Mutating a minibinder against a bacterial VRR-NUC domain protein

The target is a bacterial VRR-NUC domain-containing protein: MASQKHQFIVGLVIKKIRQAGYEITAVDGKYPGLLGDKLPTPPTVLRHRPDVVGINEAGQVCIGEAKTEEDAFSKRTIEQIDDFSMLELNGFLCELTIGVPADIKTAFVSLLRSYGFISRKNINVFYVPSEIISDKTTKF

The starting binder has 70 residues: QKKKKMSKKQKAKLRKRLDKAQEIVLKRYAKQEENGELTPIFGEPPTFEELKDQFEMRFEQLVQSYNENN

Predicted structure:
Amino acid sequence: MASQKHQFIVGLVIKKIRQAGYEITAVDGKYPGLLGDKLPTPPTVLRHRPDVVGINEAGQVCIGEAKTEEDAFSKRTIEQIDDFSMLELNGFLCELTIGVPADIKTAFVSLLRSYGFISRKNINVFYVPSEIISDKTTKF
Amino acid sequence: QKKKKMSKKQKAKLRKRLDKAQEIVLKRYAKQEENGELTPIFGEPPTFEELKDQFEMRFEQLVQSYNENN
């Protein structure tokens, strides 16, 4: 089961993708209030299952991923970024949207640079303020 | 025993903590904007309204998660 922090970041990814003009077609988990009815879980794409999939009116696909401090630097993350940002579907290179905690911004940018991902224009990253997701703020 | 929803007292405590965190974040954002420091590496910086919406969304998500797990 995805952590509450991860689930929150997925919700922000959903909003970003919809704001960019995509309709969400698959999501891992439930997001009442953001998405009406239950959507199917995304299929495995190449090596990994995405958190979110959307499609726009032109048929271009956008893939969404949420990362936490615990998994942002894993081999899985590197593979996901490489796979999802190189994927061509329906005549389009897929867009990849990634949400990560702001606390790891400098290290995450270094990771992207070391693997040459910085040059991939279809990779979009946004950062979530640590205060909104910290245990100090969110636990009772 | 029957599972319980988050109480009004629990919601008020959660709201207060998120409001305090929001104040910190918005003050930092305003200073960064004043200093020309908002340019992100990828994409555009969030607006004040987007940040406020994120905090409201977090409150709603935490209440829902509590209710589903209790």

The site takes in a target helix carrying Phe8 and Leu12, a hydrophobic patch around Leu112 and Val125, and the stretch from Pro129 to Phe140. The binder meets it with two helices, the loop between them and its N-terminal segment. Every structure and binding outcome here is computed by a model, not measured in an assay. Each step mutates the reference, meaning the best design so far.

1. Binder Ile41 in the loop packs on target Val109, and Ser65 in the second helix hydrogen-bonds to target Gln4. Are I41E and S65H expected to enhance or reduce affinity? They are expected to enhance it, and this variant becomes the reference. Glu41 still touches Val109 and adds a salt bridge to target Arg113, while His65 packs on Gln4. The charge pairing is a plausible gain, though either mutation could be responsible.

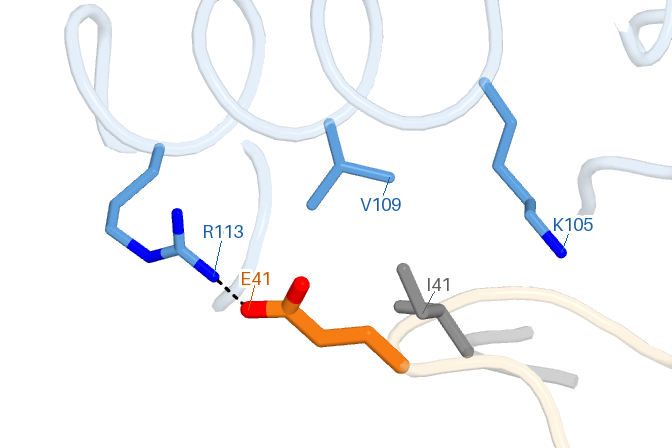
I41E beside target Lys105, Val109 and Arg113, with the old side chain gray, the new one orange and target residues blue. Each close-up shows one of several predicted models, with close polar atoms joined by dashes; the text goes by what most predictions agree on, which may be fewer bonds.

2. Binder Ile24 in the first helix packs on target Glu131, and loop residue Glu44 makes a backbone-to-backbone hydrogen bond with target Val125. What happens to binding with I24K and E44I? It likely stays put. Lys24 only grazes Glu131, so opposite charges alone do not guarantee a salt bridge. Ile44 keeps the backbone bond, which does not directly involve the side chain.

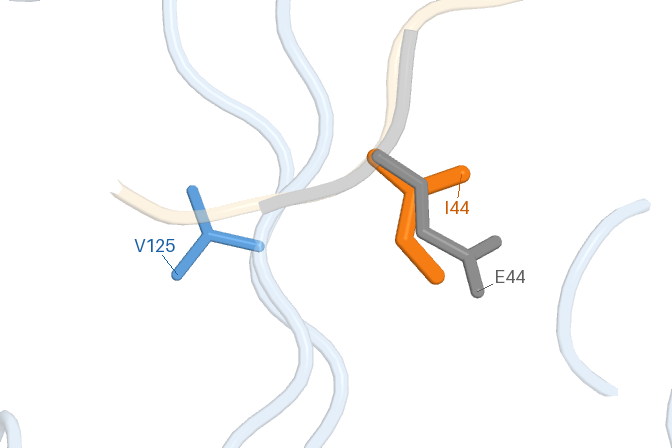
E44I beside target Val125.

3. Binder Phe42 nestles among target Val109, Leu112, Ile118, Ile123 and Val125, with its backbone bonded to Tyr127. Binder Gln54 rests on target Leu12. Are F42D and Q54M an upgrade over the reference? No, they are a predicted downgrade. Met54 keeps the Leu12 contact, but Asp42 merely brushes target Lys105 and Tyr127. A short, charged side chain is probably a poor substitute for a ring in this hydrophobic pocket.

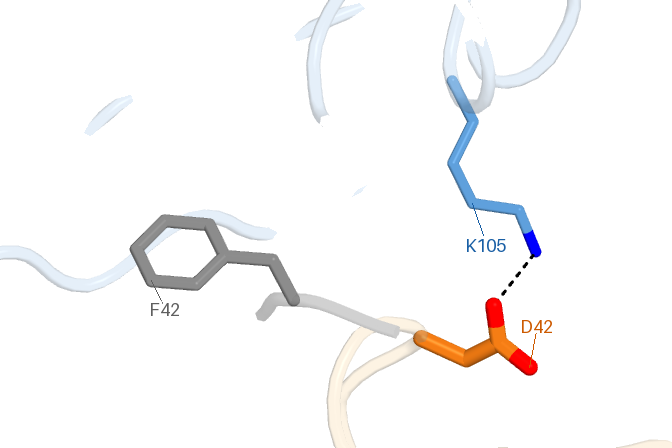
F42D near target Lys105, with the old binder laid onto the new pose.

4. Binder Lys5 has no lasting contact with the target, and Gln54 lies against target Leu12. Are K5L and Q54M likely to strengthen binding? No, they are probably neutral. Leu5 also finds no steady partner, and Met54 packs where the glutamine did. Methionine thus seems tolerated, which points to F42D as the trouble in step 3.

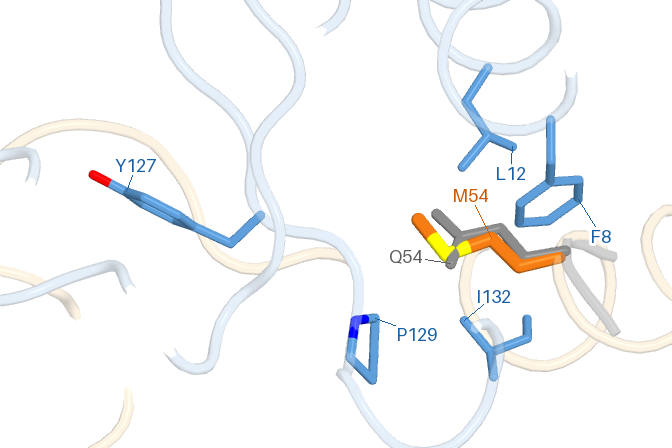
Q54M among target Phe8, Leu12, Tyr127, Pro129 and Ile132.

5. Binder Glu44 pairs its backbone with target Val125, and Gln54 touches target Leu12. Is combining E44I with Q54M expected to raise or lower affinity? It is expected to do neither. Both contacts survive and neither side chain gains a partner, so extra hydrophobicity apparently buys little here.

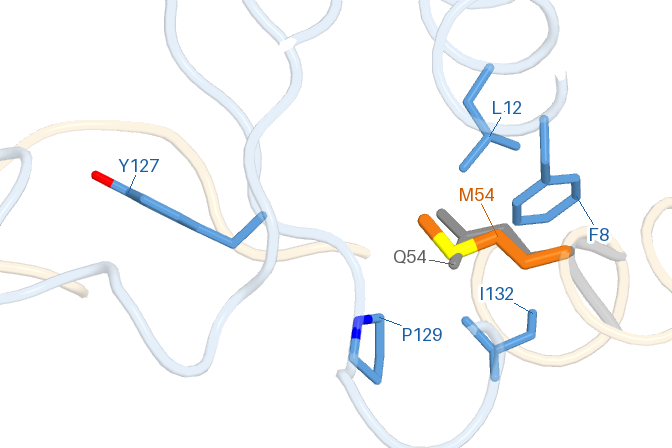
Q54M with target Leu12 and nearby Phe8, Pro129 and Ile132.

6. Binder His65 packs on target Gln4, and Gln54 on target Leu12. What happens to binding with Q54M and H65T? It likely goes down. Met54 now reaches target Ile132 as well, but Thr65 scarcely meets Gln4, and some packing elsewhere is lost. Since Q54M appears harmless in steps 4 and 5, the likelier cause is that threonine covers Gln4 less well than the histidine ring.

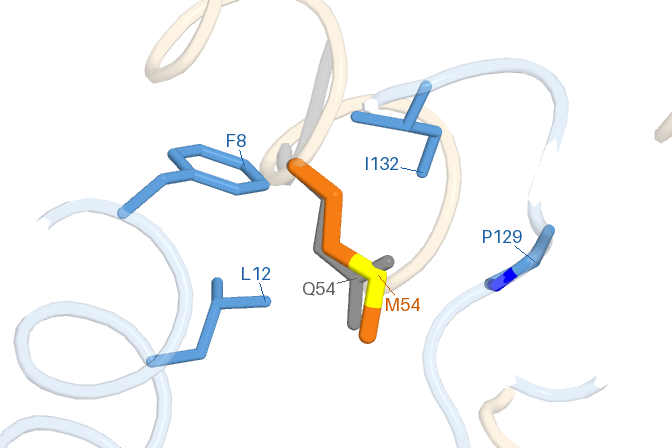
Q54M near target Phe8, Leu12, Pro129 and Ile132.

7. Binder Met57 lies across target Phe8, Gly11, Leu12 and Leu34, while Glu44 holds the backbone of target Val125. Do E44K and M57W improve on the reference? No, predicted binding is weaker. Trp57 keeps the methionine's partners, adds target Lys15 and hydrogen-bonds to the Phe8 backbone, but Lys44 all but leaves Val125. The lost backbone pairing may outweigh those gains, or the bulky ring may itself shift the fit.

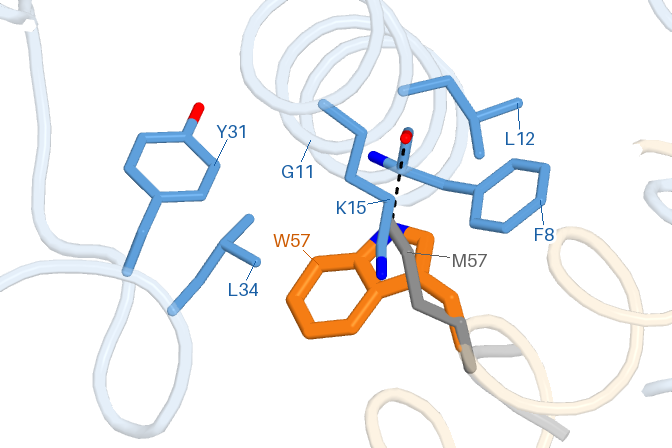
M57W among target Phe8, Gly11, Leu12, Lys15 and Leu34.

8. Binder Phe55 packs on target Ile132. Binder Arg58 packs on target Phe8, Ile132 and Ile133, and hydrogen-bonds to Gln4 and the Ile132 backbone. Are F55Q and R58K likely to strengthen binding? No, they probably weaken it greatly. The model cannot place this variant with confidence, so there are no new contacts to read. Lysine keeps the charge but lacks arginine's flat, hydrogen-bonding guanidinium group, and glutamine gives up an aromatic ring; either loss could matter.

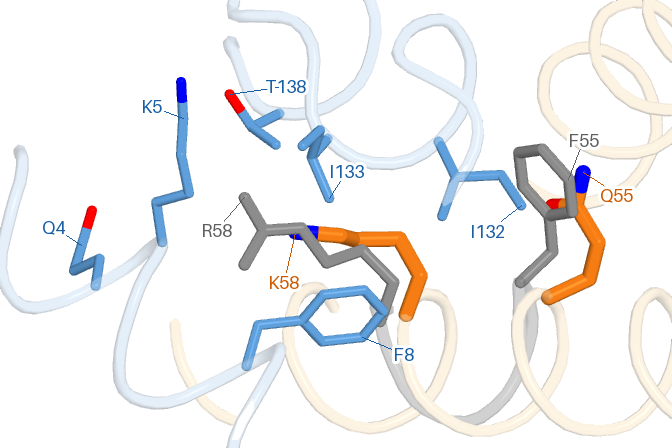
R58K and F55Q near target Gln4, Phe8, Ile132 and Ile133.

9. Binder Leu14 in the first helix rests on target Phe140, and Glu44 is backbone-bonded to target Val125. Should we expect L14K and E44D to enhance or reduce affinity? We should expect a large reduction, and no reliable pose emerges. Lysine may disrupt the hydrophobic contact with Phe140, and aspartate tends to disfavor strand-like backbone pairing, but their effects cannot be separated.

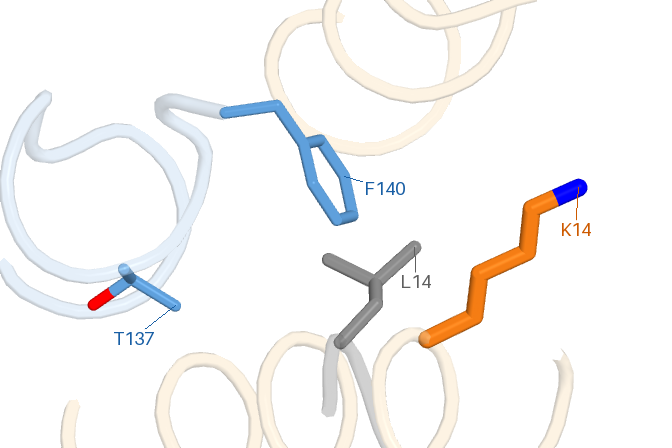
L14K near target Thr137 and Phe140, with the variant laid onto the earlier design's pose.

10. Binder Phe42 fills the pocket around target Leu112, and Arg58 spans target Gln4, Phe8 and Ile132. What happens to binding with F42M and R58S? It likely falls sharply, and the binder's placement becomes uncertain. Serine is presumably too short for the arginine's contacts. Methionine is hydrophobic but may fill the pocket less well, something this pairing cannot settle.

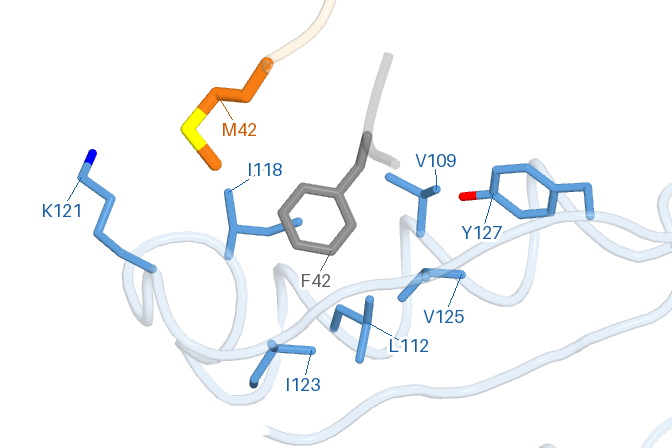
F42M near target Val109, Leu112, Ile118 and Val125, with the variant laid onto the earlier design's pose.

11. Binder Leu51 packs on target Pro129, and Phe42 occupies its hydrophobic pocket. Are F42N and L51A an upgrade? No, they are a large predicted downgrade. Asn42 keeps the backbone bond to target Tyr127, but of the pocket residues it packs only on Ile118. Ala51 has no steady contact. Shrinking both side chains probably strips away too much nonpolar packing for a new backbone bond from Glu44 to Tyr127 to compensate.

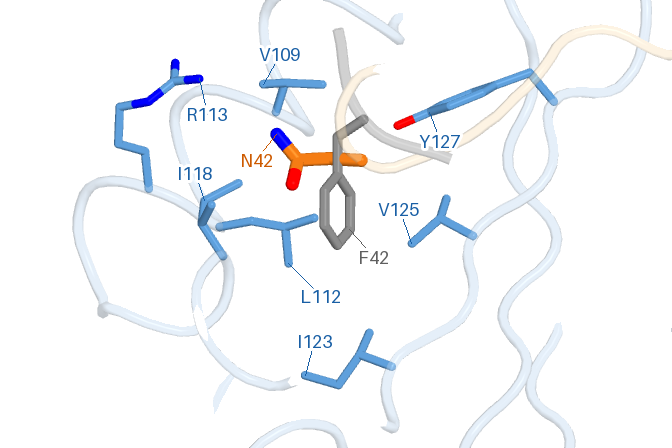
F42N among target Val109, Leu112, Ile118, Ile123, Val125 and Tyr127.

12. Binder Pro46 in the loop makes no consistent target contact, and Gln54 sits on target Leu12. Are P46H and Q54M likely to strengthen binding? Yes, likely, and both carry forward into the new reference. His46 packs on target Phe126 and hydrogen-bonds to the Tyr127 backbone, while Met54 stays on Leu12. Given the neutral results with Q54M in steps 4 and 5, the histidine's new hold on this strand is the likelier source, though it is never tested alone.

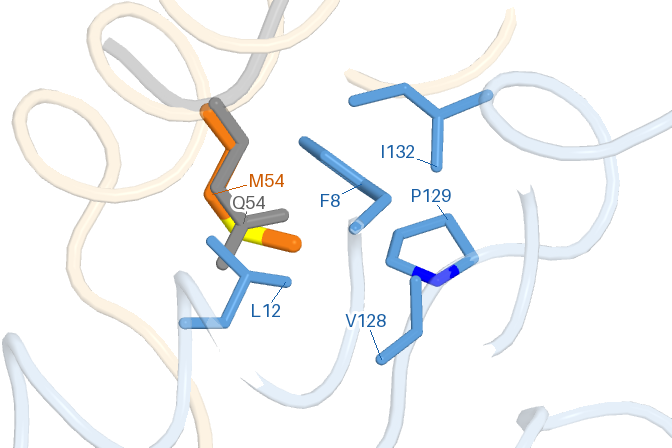
Q54M beside target Phe8, Leu12, Val128, Pro129 and Ile132.

13. In the second helix, binder Phe55 touches target Ile132 and Leu62 touches target Thr138. Are F55Y and L62I expected to enhance or reduce affinity? They are expected to reduce it a great deal. Both new residues keep the old partners, so their own contacts do not explain the drop. Nearby Arg58 does lose target Gln4 and Ile133, suggesting that the added hydroxyl or altered branching disturbs its seating.

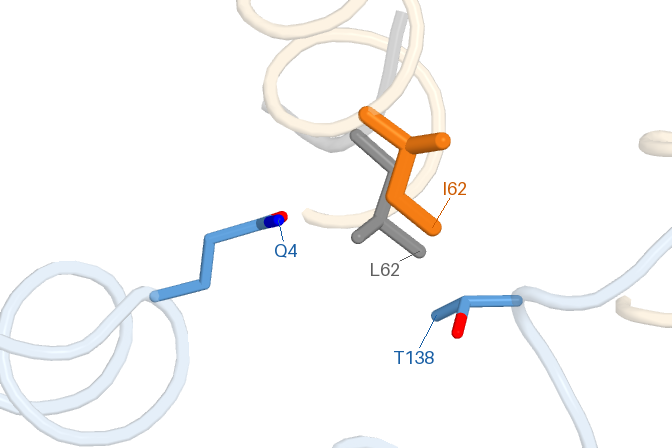
L62I near target Gln4 and Thr138.

14. Binder Met54 packs on target Leu12, and Arg58 combines packing with hydrogen bonds to target Gln4 and Ile132. What happens to binding with M54L and R58L? It likely drops steeply, with no trustworthy pose. Leucine can pack, but its side chain cannot hydrogen-bond. Arg58 is the common loss in this step and steps 8 and 10, which implicates it, although another mutation always accompanies its replacement.

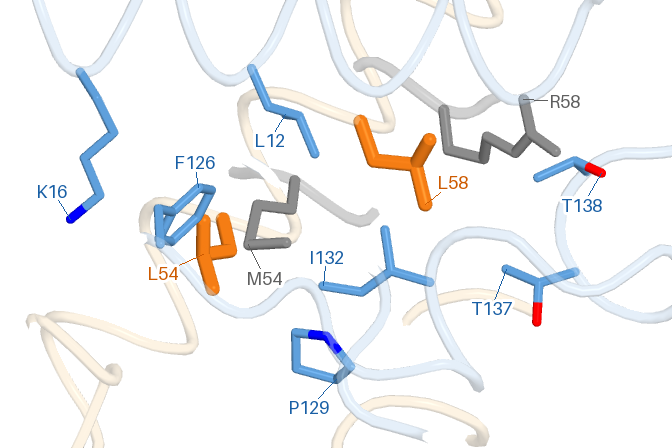
R58L and M54L near target Leu12, Pro129, Ile132 and Thr138.

15. Binder Arg28 forms a salt bridge with target Glu131, and Pro40 packs on target Tyr127. Do R28N and P40N improve on the reference? No, predicted binding is far weaker. Asn28 hardly reaches Glu131, and Asn40 leaves Tyr127 for a glancing contact with target Lys105. The lost charge pair and the loss of proline's packing and stiffness may both contribute.

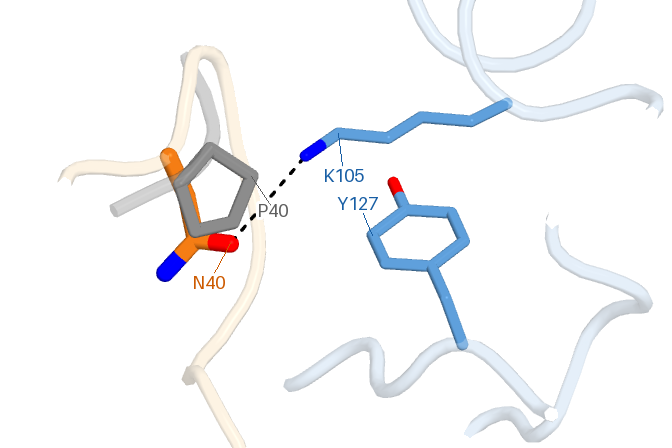
P40N near target Lys105 and Tyr127.

16. Binder Gln10 has no stable target partner, while Phe42 sits in the pocket by target Leu112. Are Q10E and F42N likely to strengthen binding? No, they probably weaken it. Glu10 just skims target Phe140. Asn42 abandons the pocket, its backbone bonding to target Lys105 instead, and neighboring Glu41 loses its salt bridge to Arg113. The ring seems to position the surrounding loop too.

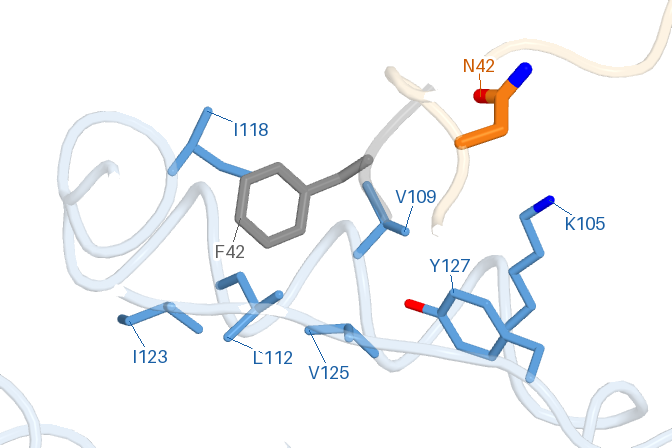
F42N with target Lys105, Val109, Leu112, Ile118 and Tyr127.

17. Again binder Gln10 has no steady contact and Phe42 packs in the target's pocket. Are Q10W and F42E expected to raise or lower affinity? They are expected to lower it. Trp10 makes only a marginal contact with target Phe140, and Glu42 holds on to nothing. Like aspartate and asparagine, glutamate is probably too polar for this pocket.

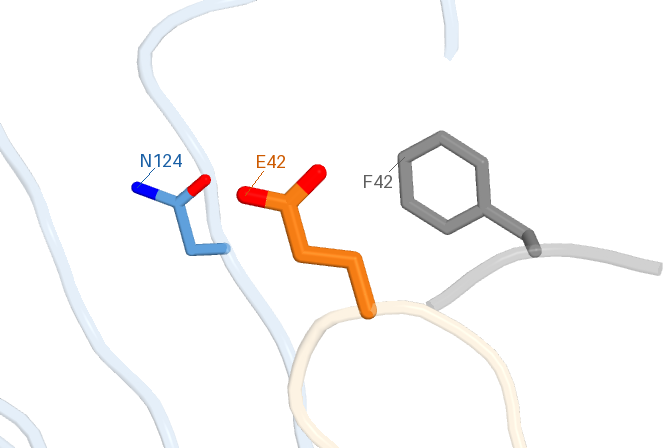
F42E near target Asn124, with the old binder laid onto the new pose.

18. Binder Glu44 bonds to the backbone of target Val125, and Leu51 packs on target Pro129. What happens to binding with E44L and L51F? It likely goes down. Leu44 keeps the backbone bond and adds packing on target Asn124, while Phe51 stays on Pro129. The contacts leave this decline unexplained, though the larger ring might fit awkwardly.

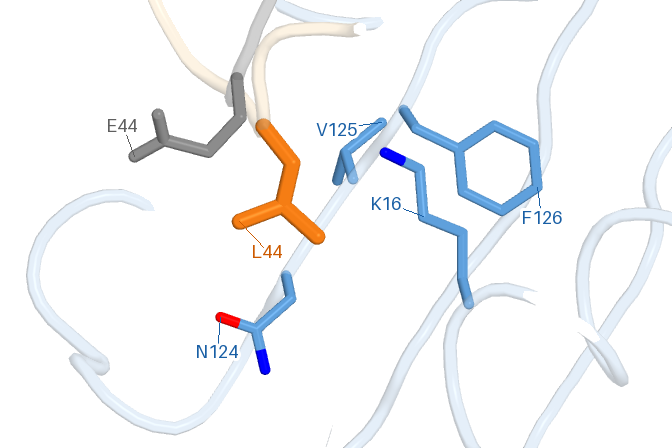
E44L beside target Lys16, Asn124, Val125 and Phe126.

The best design comes from step 12 and carries I41E, P46H, Q54M and S65H. Its modelled interface is confident, and it is predicted to bind far better than the start: QKKKKMSKKQKAKLRKRLDKAQEIVLKRYAKQEENGELTPEFGEPHTFEELKDMFEMRFEQLVQHYNENN

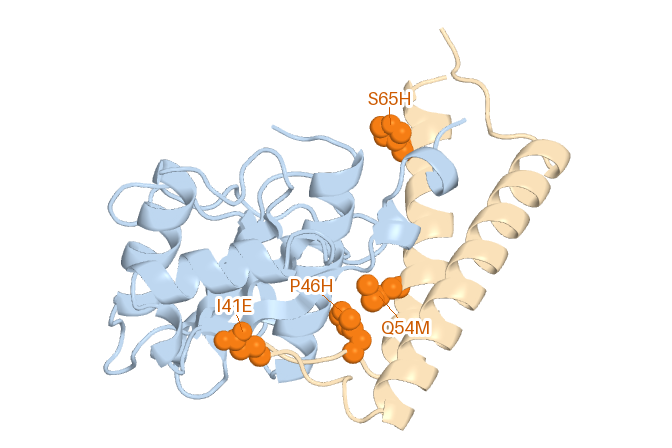
The final complex, with the target pale blue, the binder pale orange and side chains that differ from the start as orange spheres.

What does this target want from a binder? In the binder's loop, the predictions favor phenylalanine at 42 for the target's hydrophobic pocket, glutamate at 41 facing Arg113, proline at 40 against Tyr127, and histidine at 46 on Phe126 and Tyr127. Position 44 should preserve backbone pairing with Val125, as both glutamate and isoleucine do.

In the second helix, they favor arginine at 58, which both packs and hydrogen-bonds, surrounded by nonpolar Leu51, Phe55, Met57 and Leu62. Histidine at 65 suits target Gln4, and position 54 accepts glutamine or methionine. In the first helix, they favor keeping Leu14 on target Phe140 and Arg28 paired with Glu131. Because the mutations come in pairs, these individual preferences remain inferences.

The predictions argue most consistently against polar or charged residues at 42 and against replacing Arg58. They also caution against assuming that conservative swaps near Arg58 are safe, or that a larger side chain with more contacts will raise predicted affinity.